How does an antibody grip a helical surface that mixes positive charges, negative charges and small greasy patches? Charged groups pay a price for leaving water unless they find partners, while nonpolar ones need a close fit. That is the problem posed by this site on a coiled coil domain-containing protein from Thiotrichaceae.

Target sequence: MDTKHAYIKKMKAQLDELEANIGRYQAKADQASADAEIEYKAKVEELKEQRTEAKEWLDKVADASDDAWDSLKDGFTDAYDRMKKVFS

Starting antibody Fv: VH: QVQLQESGGDLVKPGGSLRLSCAASGFTFSDYYMNWVRQAPGKGLEWLSSISRAGKGTNYADSVKGRFTISRDNAKNSLYLQMNSLRAEDTAVYYCARDSDPYSFGDGLDYWGQGTLVTVSS VL: QSALTQPPSASGSPGQSVTISCTGTSSVFGNDYGVSWYQQHPGKAPKLMIYEVSKRPSGVPDRFSGSKSGNTASLTVSGLQAEDEADYFCSSDGYDDTLVFGGGTKLTVL

Computed backbone of the complex, before any changes:
Amino acid sequence: MDTKHAYIKKMKAQLDELEANIGRYQAKADQASADAEIEYKAKVEELKEQRTEAKEWLDKVADASDDAWDSLKDGFTDAYDRMKKVFS
Amino acid sequence: QVQLQESGGDLVKPGGSLRLSCAASGFTFSDYYMNWVRQAPGKGLEWLSSISRAGKGTNYADSVKGRFTISRDNAKNSLYLQMNSLRAEDTAVYYCARDSDPYSFGDGLDYWGQGTLVTVSS
Amino acid sequence: QSALTQPPSASGSPGQSVTISCTGTSSVFGNDYGVSWYQQHPGKAPKLMIYEVSKRPSGVPDRFSGSKSGNTASLTVSGLQAEDEADYFCSSDGYDDTLVFGGGTKLTVL
Repeated sequence: MDTKHAYIKKMKAQLDELEANIGRYQAKADQASADAEIEYKAKVEELKEQRTEAKEWLDKVADASDDAWDSLKDGFTDAYDRMKKVFS
Repeated sequence: QVQLQESGGDLVKPGGSLRLSCAASGFTFSDYYMNWVRQAPGKGLEWLSSISRAGKGTNYADSVKGRFTISRDNAKNSLYLQMNSLRAEDTAVYYCARDSDPYSFGDGLDYWGQGTLVTVSS
Repeated sequence: QSALTQPPSASGSPGQSVTISCTGTSSVFGNDYGVSWYQQHPGKAPKLMIYEVSKRPSGVPDRFSGSKSGNTASLTVSGLQAEDEADYFCSSDGYDDTLVFGGGTKLTVL
């Protein structure tokens, strides 16, 4: 059974991984040749966009009652799934 | 300085009711999940309930579900626990505690009050 | 009955390291972000020492560290000091919209 609490915890775990990856790609960009730097910076901006969306969803659902969560769950899950694809 | 102060602990008879309060200061109270945790004398910690930032989401331990009600009044920076149908096994020190993460409960209770004693006895 | 099992006691000498275990089921430890550790001295409120498995709040010395492997979380206290003598509780948020504490471990510094 997946509850609002469980979904929020999964998103928070992905957000922590995302923050770590932003830091890692920023460091790679700092050490890279010009061509590789462009790719690493593009990846950093993609990860930052996902961070913003994840935080917006977390704020939106943080106070949801059980009834409100039922209507938000699909949108939240879609955002989570999009963020997971950024790592692949 | 984050401060939490519980009040309202008392001696009550089995079957009675009691309302606990927790006054918060030193932080933006409405940004945080809040929790009640109790500790029976000489025993461990038992989580009882949590409440979301605006009060719309609540969770309860099975031991108190249906008897206790958590609530908050963000205008007064106050957290409450309404306890009904009290039993001898509800005798404990009751703590209010702030959750460390504004998005959920149970990620770590970073600030605690000093507790208020509830004694349920004939 | 707690769903989290801790040894009832642990001990060590000043300067040594001690590890306190907290064992749950896969349903309790199914995600990696719900484990916290609390220190409690007699007559005092609990104090958060570790959250989210391994993170330390500001003001907690780095000689306190947390980890998790499989269904066992661990609190390690290195460089033991007399003031570390206290009760230690783990907690997890499980899958049932609840927070659960372990039964506690009394740490004695000999």

All structures and binding effects here are predicted by computation, and none is measured. Numbering runs sequentially along each chain, not by an antibody scheme. Each candidate is built from, and compared with, the baseline, meaning the best design so far.

In which direction does heavy-chain A54E + S104I shift affinity?

Result: Downward; predicted affinity drops, so the starting design stays. Heavy-chain Ile104 packs against target His5, Ile8, Lys9 and Lys12, which serine only grazes, but neighbouring heavy-chain Phe105 loses its backbone hydrogen bond to Lys9. Heavy-chain Glu54 keeps alanine's contacts with target Asp63, yet puts one acid beside another. Either cost could outweigh the added packing.

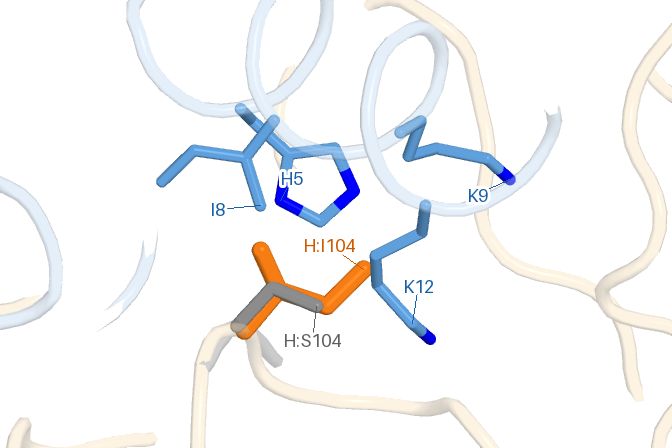
Heavy-chain S104I, with the old side chain gray, the new one orange, and target His5, Ile8, Lys9 and Lys12 blue. Each close-up shows one of several predicted models, with close polar atoms joined by dashes; the text counts only contacts that most of the models share.

Does heavy-chain Y103W + light-chain Y33F sacrifice binding strength?

Result: No, predicted strength improves, and both swaps enter the baseline. Heavy-chain Tyr103 rests on target Leu58 and Asp59. Tryptophan also covers target Lys12, Leu15, Lys55 and Ala62 and hydrogen-bonds to Asp59, its larger ring apparently suited to spanning two helices. Light-chain Phe33 settles against target Ala6 and Lys9, where tyrosine only brushes Lys9. Both swaps may contribute.

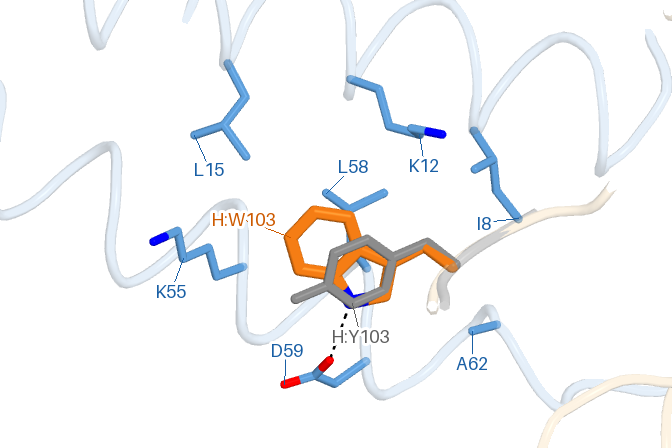
Heavy-chain Y103W among target Ile8, Lys12, Leu15, Lys55, Leu58, Asp59 and Ala62.

Is heavy-chain R53H + W103T + S104E worse at binding than the baseline?

Result: Yes, it is predicted to be far worse. No reliable bound arrangement emerges, so only the old contacts offer clues. Heavy-chain Arg53 forms salt bridges with target Asp59 and Asp63, which a shorter, mostly neutral histidine is unlikely to sustain. Threonine lacks the breadth of heavy-chain Trp103, and the hydrogen bond from heavy-chain Ser104 to target Lys12 is also at stake.

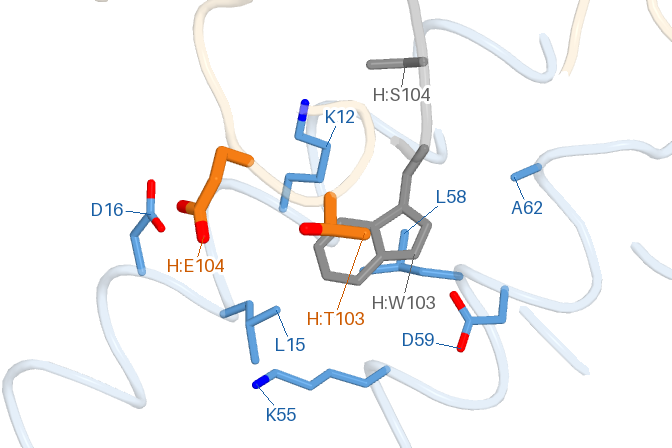
Heavy-chain W103T + S104E laid onto the earlier pose, near target Lys12, Leu15, Asp16, Leu58 and Asp59.

How does heavy-chain F105I + light-chain D93N affect the bound state?

Result: The modelled complex is greatly destabilised. Heavy-chain Ile105 makes a backbone hydrogen bond to target His5, but forfeits phenylalanine's packing there and its backbone bond to target Lys9. Light-chain Asn93 still touches His5, though without aspartate's backbone bond to it or salt bridge to Lys9. Losing both links to that lysine with little compensation may explain the fall.

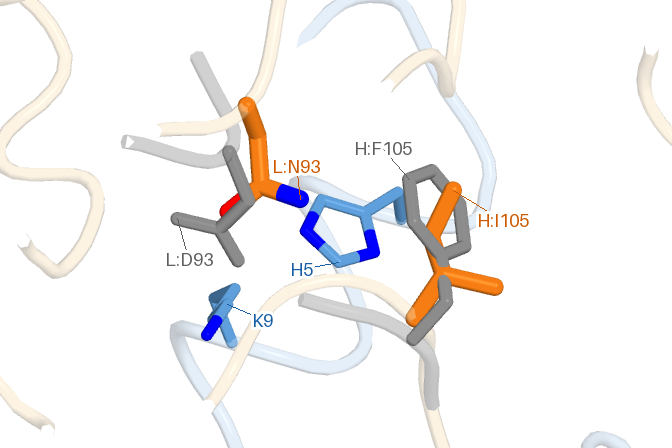
Heavy-chain F105I + light-chain D93N beside target His5 and Lys9.

Which way does affinity move with heavy-chain F105P + light-chain D32E + D96E?

Result: Upward; predicted affinity rises, and all three swaps are kept. Heavy-chain Pro105 preserves the packing on target His5 and backbone bond to target Lys9, and may stiffen its loop. Light-chain Glu32 reaches target Lys9 and Lys10, where the shorter aspartate has no lasting contact. Light-chain position 96 stays unengaged. Elsewhere, some packing is traded and two hydrogen bonds to the target backbone disappear, so the source of the gain is uncertain.

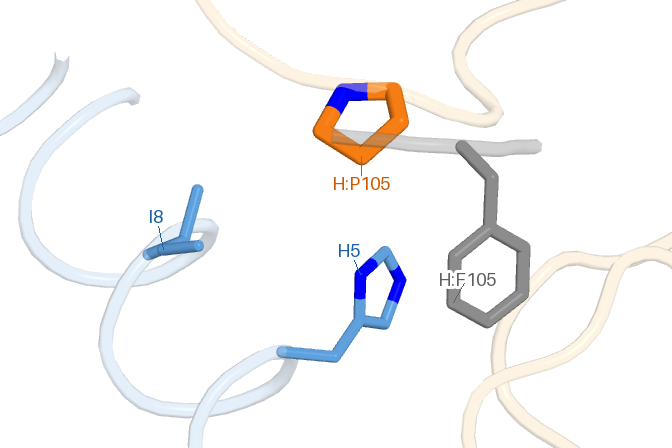
Heavy-chain F105P beside target His5 and Ile8.

Does heavy-chain Y33W + D101Q + D107Q + light-chain F33D sacrifice binding strength?

Result: Yes, predicted strength falls steeply, and the complex cannot be placed with confidence. Neutral glutamines cannot reproduce the salt bridges from heavy-chain Asp101 to target Lys12 and heavy-chain Asp107 to target Lys9. The light chain also loses a ring lying against target His5, Ala6 and Lys9. Whether tryptophan fits where heavy-chain Tyr33 skims target Ala62 is unresolved.

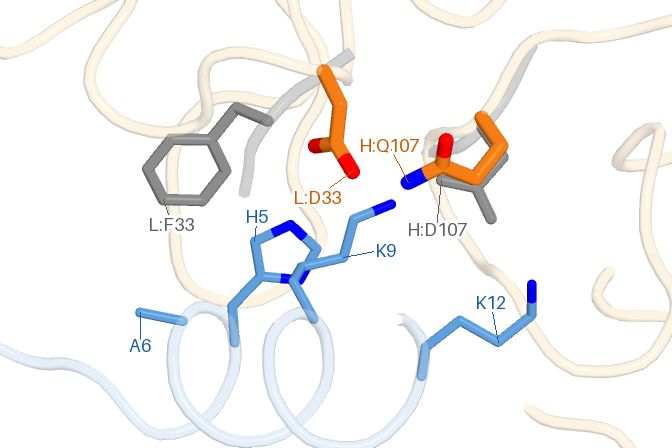
Heavy-chain D107Q + light-chain F33D laid onto the earlier pose, near target His5, Ala6, Lys9 and Lys12.

Is heavy-chain Y33F + N59V + S104I + light-chain D93H worse at binding than the baseline?

Result: No, it is predicted to be better, and it becomes the baseline. Heavy-chain Phe33 closes onto target Ala62, while heavy-chain Val59 just reaches target His5. Heavy-chain Ile104 extends serine's contact with target Lys12 to His5, Ile8 and Lys9, plausibly matching their nonpolar portions. Light-chain His93 gives up the Lys9 salt bridge but still packs against and hydrogen-bonds to His5.

The backbones of heavy-chain Ala54 and Gly55 also gain bonds to target Asp63. Since S104I appears in the weaker first candidate too, its context evidently matters.

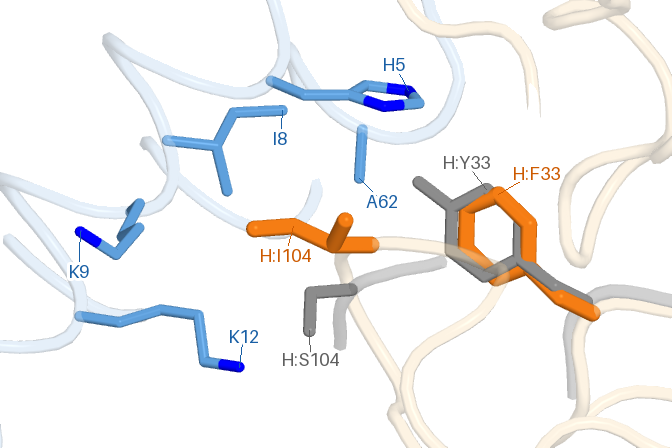
Heavy-chain Y33F + S104I, with the old binder laid onto the new pose, near target His5, Ile8, Lys9, Lys12 and Ala62.

What does heavy-chain P105I + light-chain N31F do to the bound state?

Result: The computed complex is much less stable. Heavy-chain Ile105 hardly meets target His5, which proline sits against, and light-chain Phe31 loses asparagine's faint touch on target Lys9. Heavy-chain Asp107 regains its Lys9 salt bridge, but backbone bonds to target Asp63 and Lys9 vanish. Both candidates carrying Ile105 fare badly, suggesting that its branched shape fits poorly.

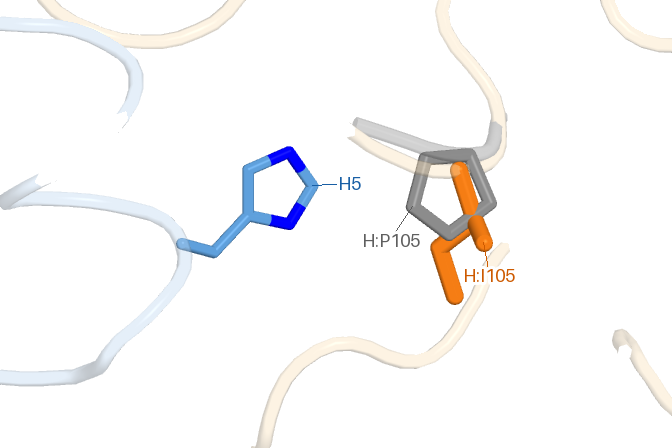
Heavy-chain P105I beside target His5.

In which direction does heavy-chain G55A + D101N + light-chain N31D shift affinity?

Result: Sharply downward in the prediction, with no dependable pose. Heavy-chain Gly55 bonds through its backbone to target Asp63, and an added methyl might strain that turn. Heavy-chain Asn101 lacks the charge that pairs with target Lys12. An acid at light-chain position 31, previously in marginal contact with target Lys9, does not rescue the combination.

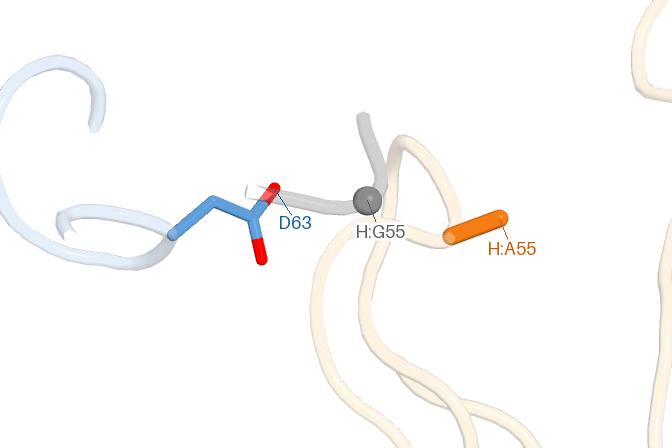
Heavy-chain G55A beside target Asp63.

Does heavy-chain F33L + S52T + A54D + light-chain F33T cost binding strength?

Result: Yes, the predicted loss is large, and the binder shifts. Neither smaller replacement holds its phenylalanine's contacts: target Ala62 for the heavy chain, target His5 and Lys9 for the light. Heavy-chain Thr52 keeps serine's hydrogen bond to target Asp63 and adds packing on Ala62. Heavy-chain Asp54, however, trades a backbone bond to Asp63 for likely repulsion, and two neighbouring backbone bonds go too.

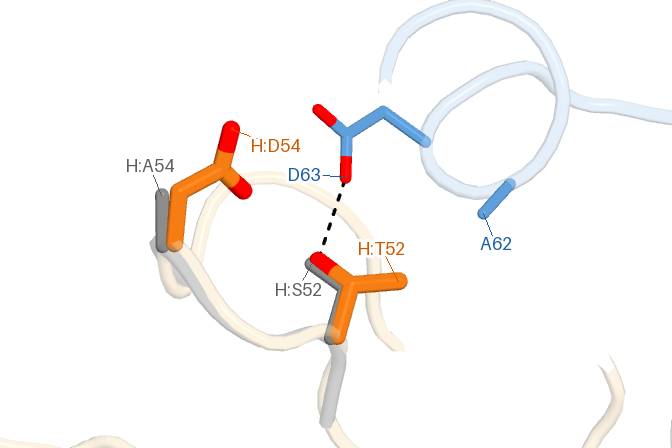
Heavy-chain S52T + A54D, with the old binder laid onto the new pose, near target Ala62 and Asp63.

Is heavy-chain R53K + G55P + G57S + light-chain F33L a weaker binder than the baseline?

Result: Yes, it is expected to be far weaker. Heavy-chain Lys53 makes a backbone bond to target Asp63 but lacks arginine's salt bridge to target Asp59. Both former glycines lose their backbone bonds to Asp63; proline has no amide hydrogen to donate, and serine may disfavour the turn. Light-chain Leu33 only skims target Lys9, and the light chain loses several contacts with target His5.

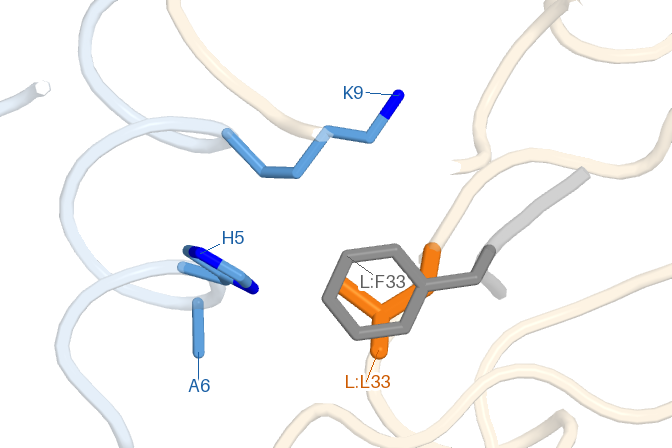
Light-chain F33L beside target His5, Ala6 and Lys9.

How would you characterise the impact of heavy-chain D101E + light-chain D97G on the bound state?

Result: The modelled state is strongly destabilised. Heavy-chain Glu101 retains the salt bridge to target Lys12. Light-chain Gly97 loses all of aspartate's contacts, including hydrogen bonds to target Thr3 and the backbone of target Lys4 and His5, and the binder moves. Aspartate suits the exposed amides at the start of a helix, so its removal is the likelier cause, though the longer glutamate may contribute.

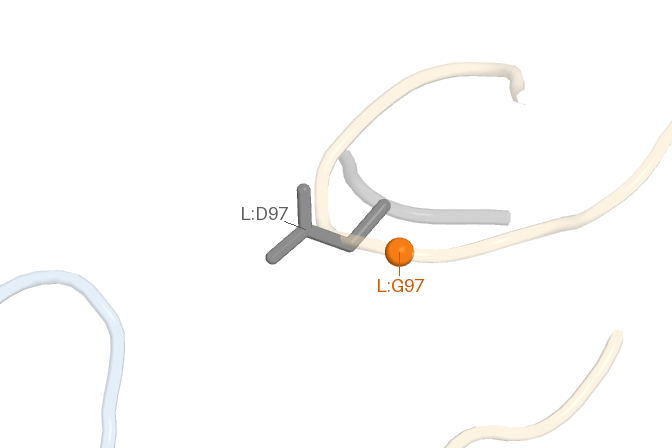
Light-chain D97G, with the old binder laid onto the new pose and no target residue near enough to draw.

Which way does affinity move with heavy-chain W103P + light-chain D97T?

Result: Downward; predicted affinity plunges, and no trustworthy complex emerges. Proline can supply neither the broad cover that heavy-chain Trp103 gives target Leu15 and Leu58 nor its hydrogen bond to target Asp59. Light-chain Thr97 lacks the carboxylate that suits the helix start near target Thr3. Two anchors are probably weakened together.

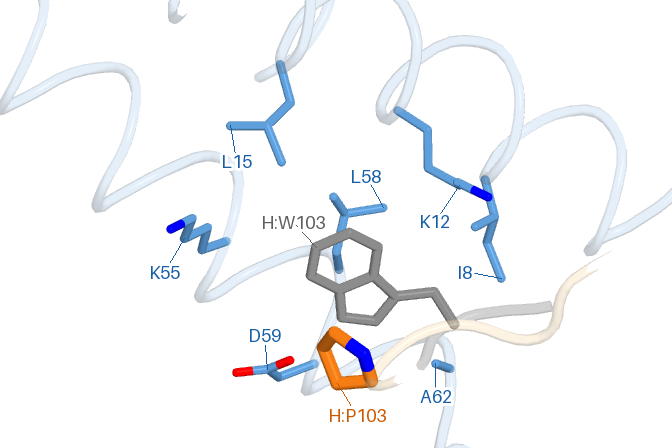
Heavy-chain W103P laid onto the earlier pose, among target Ile8, Lys12, Leu15, Lys55, Leu58, Asp59 and Ala62.

Does light-chain E32L + H93M + D97W sacrifice binding strength?

Result: Yes, a great deal by prediction, and the binding mode is unresolved. In the baseline, light-chain Glu32 bonds through its backbone to target Lys9, light-chain His93 bonds to target His5, and light-chain Asp97 holds target Thr3, Lys4 and His5. Greasy replacements probably leave polar groups unpartnered, and tryptophan may crowd the helix end.

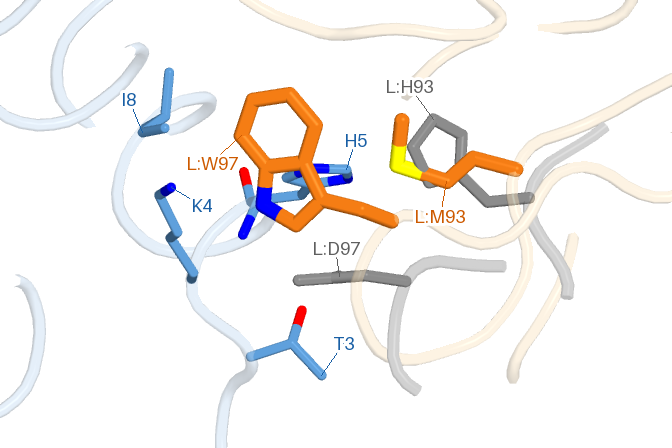
Light-chain H93M + D97W laid onto the earlier pose, near target Thr3, Lys4, His5 and Ile8.

Is heavy-chain S52F + R53H + I104T + light-chain H93T worse at binding than the baseline?

Result: Yes, it is computed to be much worse, without a credible pose. Phenylalanine cannot make the hydrogen bond from heavy-chain Ser52 to target Asp63, and histidine is a poor substitute for heavy-chain Arg53 opposite target Asp59. The threonines offer less surface than heavy-chain Ile104 and light-chain His93, which both lie against target His5. Any of these could matter.

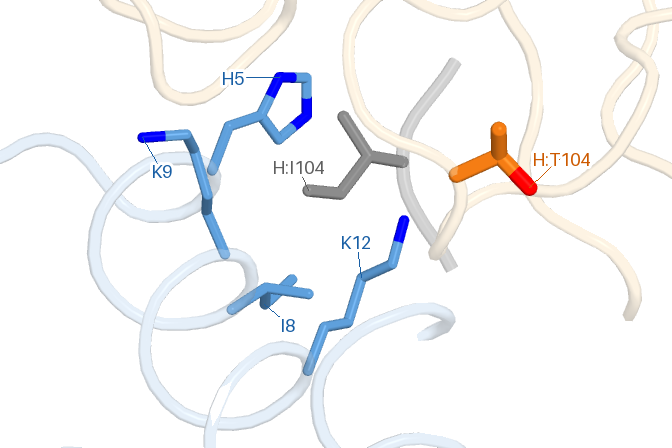
Heavy-chain I104T laid onto the earlier pose, near target His5, Ile8, Lys9 and Lys12.

How does heavy-chain A54S + D107N + light-chain D97P affect the bound state?

Result: The predicted complex is severely destabilised and changes position. Heavy-chain Ser54 hydrogen-bonds to target Asp63 in place of alanine's backbone, but heavy-chain Gly55 and Gly57 let go of that acid. Heavy-chain Asn107 loses only a glancing contact with target Lys12. Light-chain Pro97 abandons target Thr3, Lys4 and His5, again suggesting that aspartate helps position the binder.

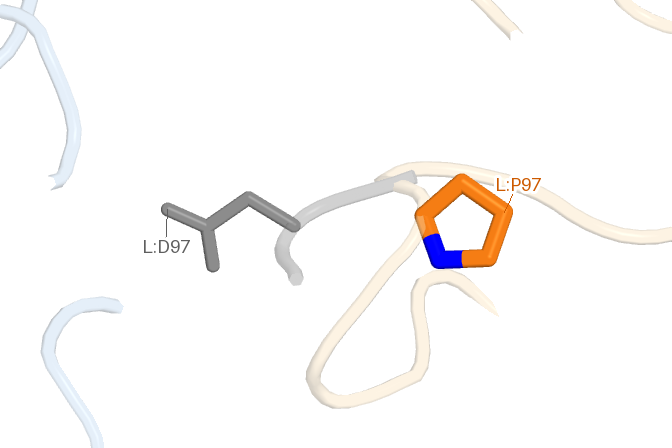
Light-chain D97P, with the old binder laid onto the new pose and no target residue near enough to draw.

In which direction does heavy-chain K56V + D101G shift affinity?

Result: Downward; expected affinity drops greatly, and the placement is uncertain. Heavy-chain Lys56 lies against target Asp63, where valine offers less reach and no complementary charge. Heavy-chain Gly101 cannot form the salt bridge to target Lys12. Each candidate that neutralises this position fares badly, although always alongside other swaps.

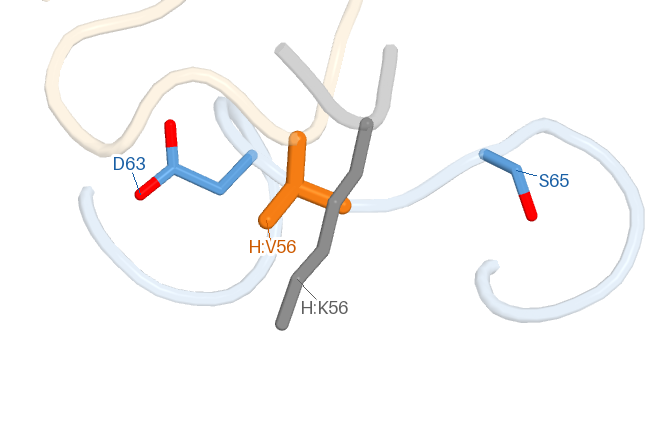
Heavy-chain K56V beside target Asp63 and Ser65.

Does heavy-chain I104V + light-chain F33Y sacrifice binding strength?

Result: Yes, predicted strength falls sharply despite the modest chemistry. One carbon shorter, heavy-chain Val104 keeps target His5, Ile8 and Lys9 but misses Lys12. Light-chain Tyr33 still touches Lys9, but leaves His5 for target Ala6, bonding to its backbone. Light-chain His93 also loses its hydrogen bond to His5. The new bond apparently cannot repay the disturbed fit.

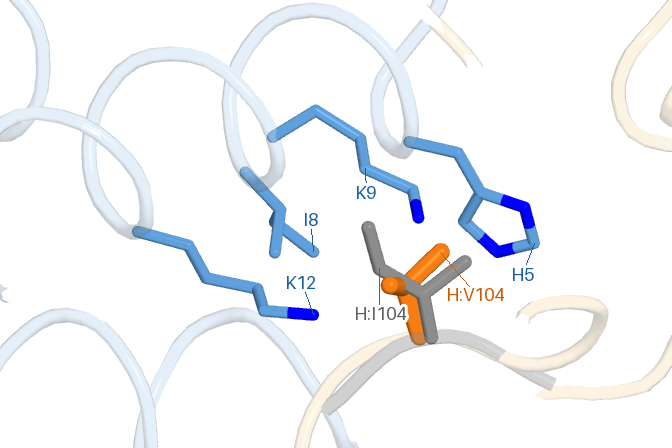
Heavy-chain I104V beside target His5, Ile8, Lys9 and Lys12.

The best design overall is the seventh candidate, carrying heavy-chain Y33F + N59V + Y103W + S104I + F105P and light-chain D32E + Y33F + D93H + D96E. It is predicted to bind far better than the starting design, with moderate confidence in its modelled interface.

Final sequence: VH: QVQLQESGGDLVKPGGSLRLSCAASGFTFSDYFMNWVRQAPGKGLEWLSSISRAGKGTVYADSVKGRFTISRDNAKNSLYLQMNSLRAEDTAVYYCARDSDPWIPGDGLDYWGQGTLVTVSS VL: QSALTQPPSASGSPGQSVTISCTGTSSVFGNEFGVSWYQQHPGKAPKLMIYEVSKRPSGVPDRFSGSKSGNTASLTVSGLQAEDEADYFCSSHGYEDTLVFGGGTKLTVL

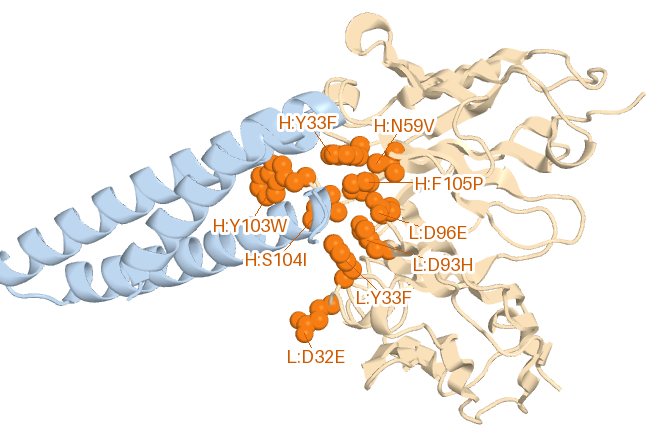
The whole final complex, with the target pale blue, the binder pale orange, and side chains that differ from the start as orange spheres.

The predictions favour a closely packed centre with polar anchors around it, although no swap is tested alone. At the centre, heavy-chain Trp103 spans the helices over target Leu15 and Leu58, heavy-chain Ile104 covers the face from target His5 to Lys12, and heavy-chain Pro105 rests on His5. Phenylalanine suits position 33 of both binder chains, meeting target Ala62 from the heavy chain and target His5 and Lys9 from the light.

Around this centre, they favour heavy-chain Asp101 opposite target Lys12, heavy-chain Arg53 opposite target Asp59, and light-chain Asp97 at the helix start, with light-chain His93 and Glu32 engaging target His5 and Lys9 respectively. Target Asp63 is best cradled by small residues: heavy-chain Ser52 and the backbones of heavy-chain Ala54, Gly55 and Gly57.

The predictions argue against adding acids, bulk or proline to that cradle, removing the charged anchors, shrinking the central side chains, or placing isoleucine at heavy-chain position 105.